# Side chains at a nanobody interface with a PAX-interacting protein 1 BRCT domain

The target, a BRCT domain of bovine PAX-interacting protein 1: ESCQIFFGITACLSQVSPEDRSALWAMLTFHGGGCQLNLNRKCTHLVVPEPKGEKYECALRRASIKIVTPDWVLDCISEKTRKDEALYHP

The starting nanobody: QLQLVESGGGLVQAGGSMRLSCAASGSIDDSIMGWHRQAPGKQRELVAAIYSGETYYDDSVKGRFTISRDNTKNTVYLQMNSLKVEDTAVYYCARWYISRGRLESYWGQGTQVTVSS

Predicted complex (target, then binder):
């Protein structure tokens, strides 16, 4: 039974290893979300483990993009609900 | 401890087909299962993944590769058709799931696929 926890979300992944990127990509995609590597106007979320880098700084200037650590993705799936992004700011 | 064993690799001519199998030593229910490949001198890349009947494919293999699973045999398959020389790589089976809020990842030892022109 599929769960649509991430419906309406387009996540940009940043600063994750190739292995972690593959896992996060699959987790987002299989739970209703979109995933991409580029930060652009389609993005609703930036997933980044540390508060640094060009994508992070760019996302800070855009109120429309929520910034979360990878733990947000894992906890949403484990608890089967979309967690408050503010609790997961790097 | 869960173990993943890949089989089915070997030498094949371009345009040919091959099926890889990944046998798990325990249940793969509620897991995301996937296939990665690593060509010489390149980083490991995700090729295909499957979860609850839904599938993902890298653009380079869409329409040519099919991932499937048989939960009664705890086995995941990768059917590879219309093989190209650039598909040559070691193919790894992977399992991902979340336990107690943590990502757990398991990898097989890999099976070599060589596509000759």
């Amino acid at each position: 039974e599929s769960c649509q926890i991430f419906f309406g979300i387009t996540a940009c992944l940043s600063q994750v290893s190739p292995e972690d990127r593959s896992a996060l990509w699959a987790m987002l995609t299989f739970h209703g979300g979109g995933c991409q590597l580029n930060l652009n106007r389609k993005c609703t979320h930036l997933v980044v483990p540390e508060p640094k880098g060009e994508k992070y700084e760019c996302a800070l200037r855009r109120a429309s993009i929520k910034i979360v650590t990878p733990d947000w993705v894992l906890d949403c799936i484990s608890e089967k609900t979309r967690k408050d992004e503010a609790l997961y700011h790097p | 401890q869960l173990q993943l064993v890949e089989s089915g690799g070997g030498l094949v001519q371009a345009g040919g087909s091959m099926r890889l199998s990944c046998a798990a030593s325990g249940s793969i229910d509620d897991s995301i299962m996937g296939w990665h490949r690593q060509a010489p001198g390149k980083q490991r890349e995700l090729v295909a993944a499957i979860y609850s009947g839904e599938t993902y494919y890298d653009d380079s293999v869409k329409g040519r590769f099919t991932i499937s699973r048989d939960n009664t045999k705890n086995t995941v398959y990768l059917q590879m058709n219309s093989l190209k020389v650039e598909d040559t790589a070691v193919y790894y089976c992977a399992r991902w799931y979340i336990s107690r809020g943590r990502l757990e990842s398991y990898w097989g030892q890999g099976t070599q696929v060589t596509v000759s022109s």

The site centers on a helical stretch of the target that runs from acidic E19, past small S22, A23 and A26, to bulkier M27, F30 and H31. Another helical segment supplies L74 and I77. At the start, the binder's CDR2 gathers around target F30, its CDR1 residue I32 lies against A26, M27 and F30, and its CDR3 spans both segments. Numbering is sequential along each chain and follows no antibody scheme.

Every structure and outcome here is a computed prediction, with no laboratory measurement behind it. Each design adds a mutation to the best design so far, called the reference, and is compared with it.

## Around target F30 and L74

With the starting design as the baseline, E54->V lowers predicted affinity for the target. In CDR2, binder E54 rests against target F30, whereas the valine cannot be placed reliably. A short, branched side chain may be a poor substitute for one that can reach the ring while keeping a polar tip in water, but the uncertain structure leaves this open.

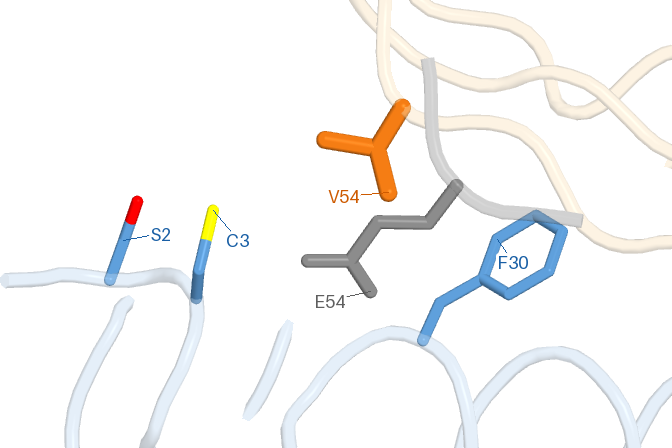
E54->V near target S2, C3 and F30, with the old side chain gray, the new one orange and target residues blue. The close-ups each come from a single predicted structure, whose polar contacts are dashed; a bond that most other predictions lack is treated as absent in the text.

The I98->V variant is predicted to outperform the reference in binding. In CDR3, isoleucine meets target M27, L74 and I77. Valine, one carbon smaller, keeps L74 and I77 but trades M27 for S78, and binder R100 gains a backbone hydrogen bond to S78. The smaller side chain may let the loop settle closer to this helix. This design becomes the reference.

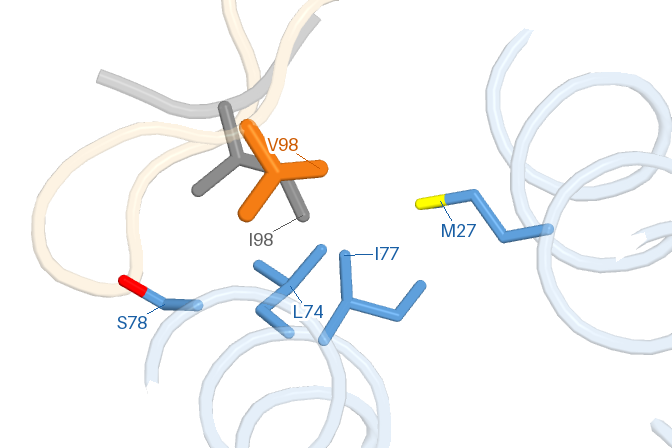
I98->V with target M27, L74, I77 and S78.

Modelled in complex with the target, the Y56->K variant appears to be a much stronger binder. The CDR2 tyrosine touches only target F30. Lysine lies along W25, T29 and F30, and binder framework residue L46 now meets W25 too. Lysine forms no salt bridge here, so the likely benefit is a flexible hydrocarbon stem that follows the helix better than a rigid ring. K56 joins V98 in the reference.

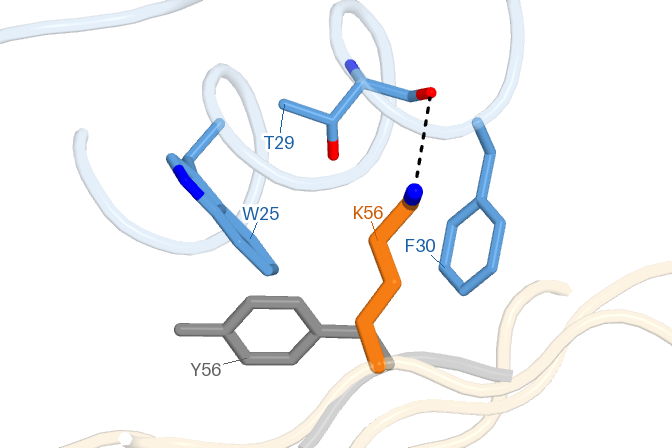
Y56->K with target W25, T29 and F30.

## CDR2, between the target's N-terminus and F30

For S52->G, the prediction is essentially unaltered binding. Binder S52 only grazes target E1 and S2, and glycine makes no consistent contact. The serine seems to contribute little at this edge of the site. The reference keeps S52.

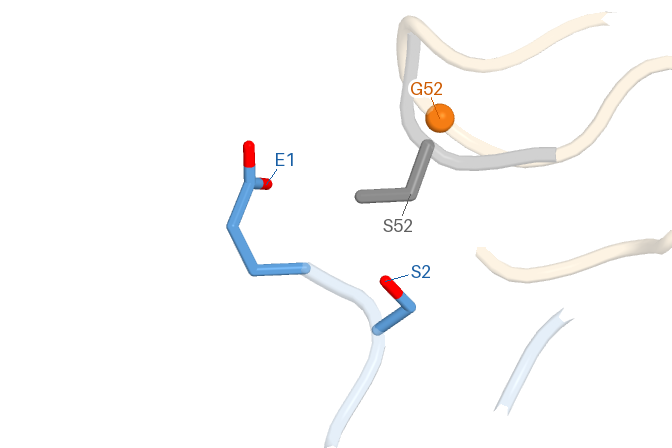
S52->G with target E1 and S2.

Checked in silico, A49->G looks like a downgrade. The methyl group of binder A49 sits against target F30, while glycine hardly reaches the ring. Removing the methyl probably leaves a gap in the hydrophobic packing and may also loosen the backbone. A49 stays.

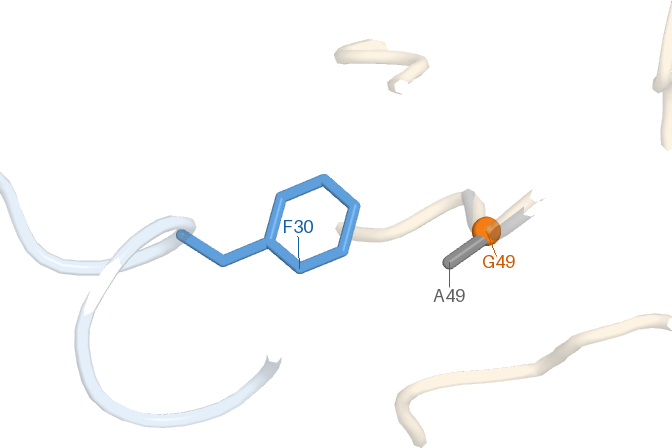
A49->G with target F30.

## Along the helix from S22 to H31

The predicted effect of W96->S on binding is strongly negative. In CDR3, binder W96 covers target S22, A23 and A26; with serine, no dependable arrangement emerges. Such small target residues leave a shallow surface that suits a broad indole ring, and serine is presumably too small to cover it. W96 is retained.

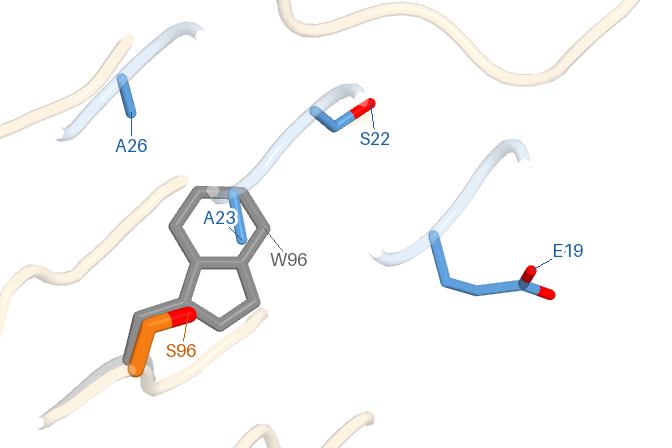
W96->S with target E19, S22, A23 and A26.

Relative to the reference, Y51->M keeps predicted affinity near baseline. The CDR2 tyrosine contacts target S2, F30 and H31, and methionine holds F30 and H31 while giving up S2. A sizeable nonpolar surface seems sufficient here, even without a ring. The reference keeps Y51.

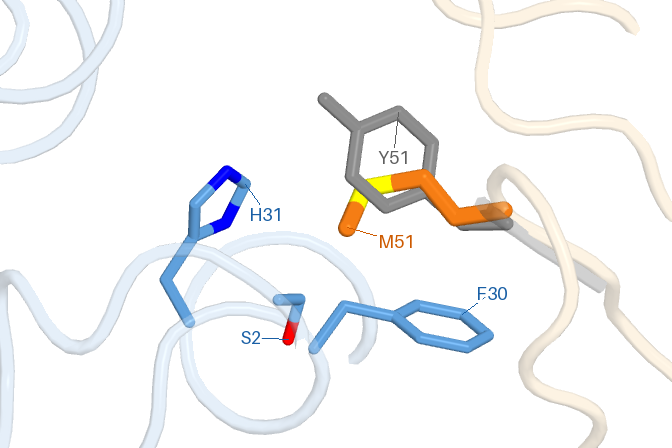
Y51->M with target S2, F30 and H31.

In modelled binding, the W96->I variant falls far short of the reference. Of the tryptophan's partners, target S22, A23 and A26, isoleucine retains only A23. Elsewhere, binder H36 gains packing and a hydrogen bond with S22, and binder L103 reaches A23, but Y51 loses target H31 and R100 loses its backbone bond to target S78. Hydrophobicity alone apparently cannot replace the wide, flat ring, and W96 stays.

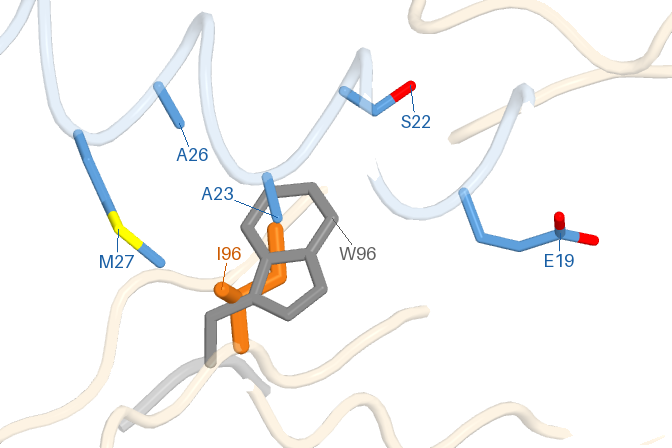
W96->I with target E19, S22, A23, A26 and M27.

## CDR3 against L74 and S78

The R100->L variant, modelled on the target, seems no different as a binder. Arginine and leucine both make the backbone hydrogen bond to target S78. Since that contact uses the main chain, the side chain's charge and shape may matter little. R100 remains.

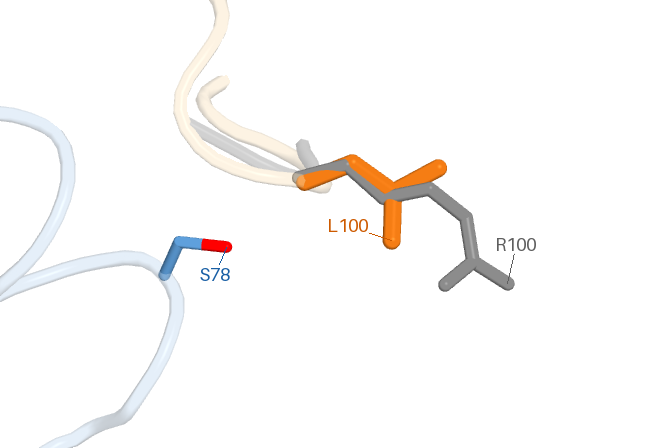
R100->L with target S78.

For L103->P, the computed result is severely impaired binding. Binder L103 nestles against target M27 and L74, whereas proline reaches only L74. The backbone bond from binder R100 to target S78 also disappears, although binder H36 gains a hydrogen bond to S22. Proline probably fits this hydrophobic patch poorly, and its constrained backbone may distort the loop. The mutation is dropped.

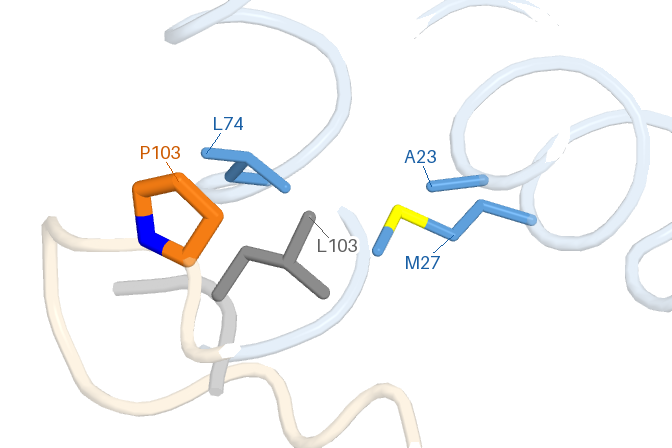
L103->P with target A23, M27 and L74.

## The polar edges of the site

Evaluated computationally, S52->D looks like a wash. Where serine only brushes target E1 and S2, aspartate rests against both and hydrogen bonds to their backbone. These added contacts bring no predicted gain, perhaps because a chain end is mobile and already well solvated. S52 stays.

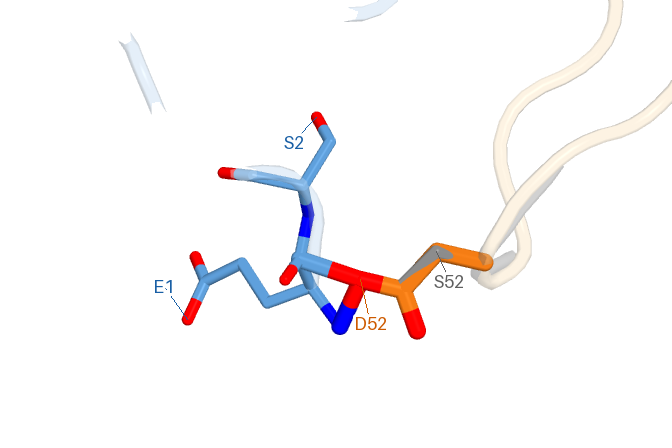
S52->D with target E1 and S2.

The expected effect of S105->K on binding is positive. In CDR3, serine scarcely reaches target E19, but lysine forms salt bridges with E19 and D20. Its length and positive charge plausibly complement this acidic end of the helix. The reference now carries K105 along with K56 and V98.

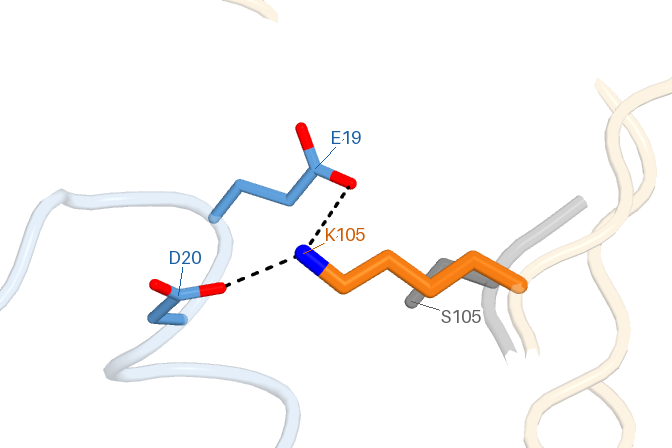
S105->K with target E19 and D20.

## CDR2 and the aromatic patch

Against this reference, K56->L leaves predicted affinity about level. Leucine keeps the lysine's contacts with target W25, T29 and F30 and adds A26. An uncharged side chain doing equally well supports the inference that this position works through aliphatic packing. K56 is kept.

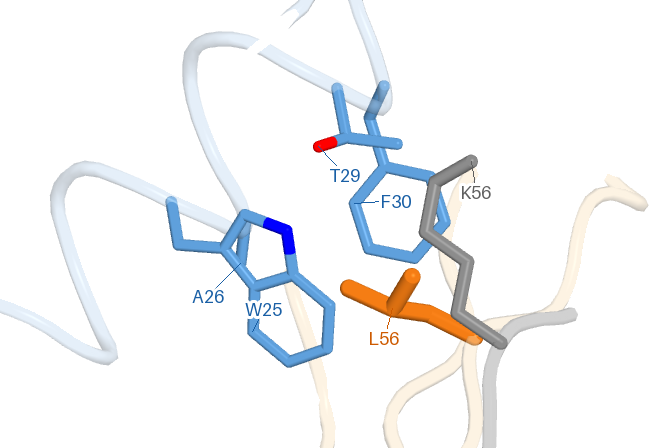
K56->L with target W25, A26, T29 and F30.

The Y51->F variant's computed binding parallels that of the reference. Without the hydroxyl, the ring loses target S2 but still lies against F30 and H31. As with methionine, the S2 contact appears dispensable. Y51 remains in place.

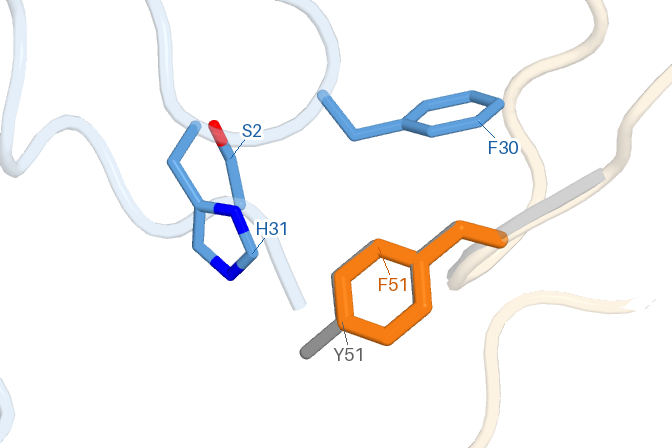
Y51->F with target S2, F30 and H31.

In the modelled complex, the A49->V variant seems a far weaker binder. Alanine fits against target F30, but valine has no well-defined placement, so no contacts show the cause. Read alongside the glycine design, the result suggests a space with room for a methyl group and little more. A49 is retained.

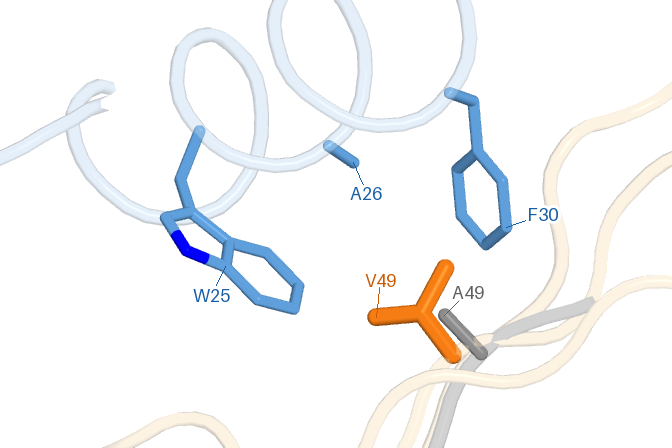
A49->V with target W25, A26 and F30.

## CDR3, from E19 to M27

The prediction for K105->R is binding much as before. Arginine preserves the salt bridges to target E19 and D20, and binder framework residue W107 gains a hydrogen bond to E19 without evident benefit. Either long, positive side chain seems to serve. The reference keeps K105.

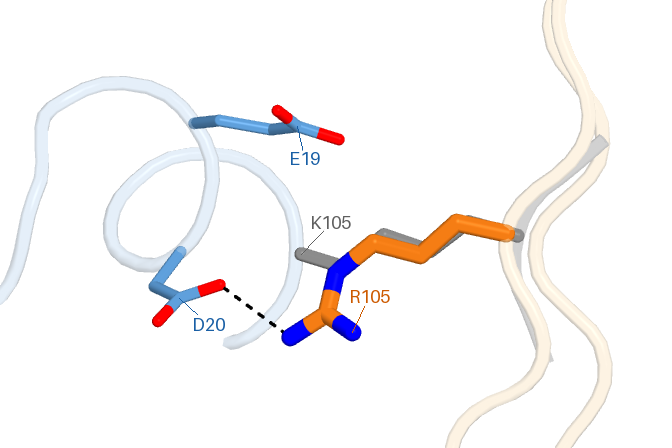
K105->R with target E19 and D20.

Tested in silico, L103->W looks like a major downgrade. Tryptophan keeps the leucine's partners, target M27 and L74, and also touches D20, so the contacts alone do not explain the loss. The large ring may crowd the space between the loop and the target. With proline also faring badly, the position seems to need something of leucine's size and shape, and L103 stays.

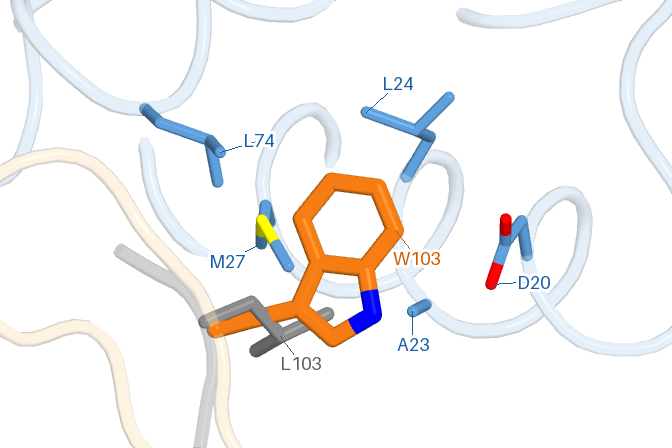
L103->W with target D20, A23, L24, M27 and L74.

## The target's N-terminus

The predicted effect of S52->D, now made with K105 present, is neutral. In this reference, binder S52 touches target S2 and hydrogen bonds to its backbone. Aspartate only skims target C3, while binder W107 gains a hydrogen bond to target E19. The same mutation thus gives different contacts in two backgrounds with the same outcome, which suggests that this edge contributes little. The reference is unchanged.

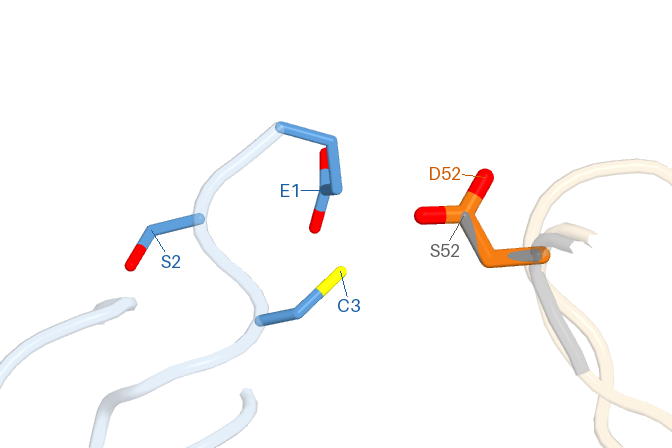
S52->D with target E1, S2 and C3.

## The interface as a whole

The best design overall is Y56->K + I98->V + S105->K. It is predicted to bind far better than the starting nanobody, and its interface is modelled with confidence.

Its sequence: QLQLVESGGGLVQAGGSMRLSCAASGSIDDSIMGWHRQAPGKQRELVAAIYSGETKYDDSVKGRFTISRDNTKNTVYLQMNSLKVEDTAVYYCARWYVSRGRLEKYWGQGTQVTVSS

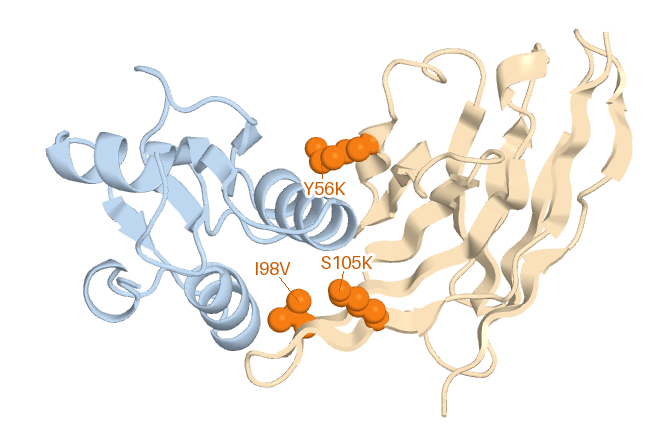
The whole final complex, with the target pale blue, the binder pale orange and the side chains that differ from the start as orange spheres.

The predictions favor closely fitted nonpolar packing along the target's main helix. Binder position 96 calls for a broad ring, tryptophan, over target S22, A23 and A26. Around target F30, the preferences are alanine at binder position 49, an aliphatic stretch from lysine or leucine at 56 that also reaches W25 and T29, and glutamate over valine at 54. Position 51 accepts tyrosine, phenylalanine or methionine. Binder I32 and L46 also lie on this surface, but no mutation tests them.

Toward target M27, L74 and I77, the predictions favor valine over isoleucine at binder position 98 and leucine at 103, with backbone hydrogen bonds from binder R100 and G101 to target S78. Opposite target E19 and D20, they favor lysine or arginine at 105. The substitutions tried at 52 and 100 make little difference, even when they add contacts.

The changes to avoid, by these predictions, are those that upset the fit: serine or isoleucine in place of W96, anything smaller or bulkier than alanine at 49, tyrosine at 56, and proline or tryptophan at 103.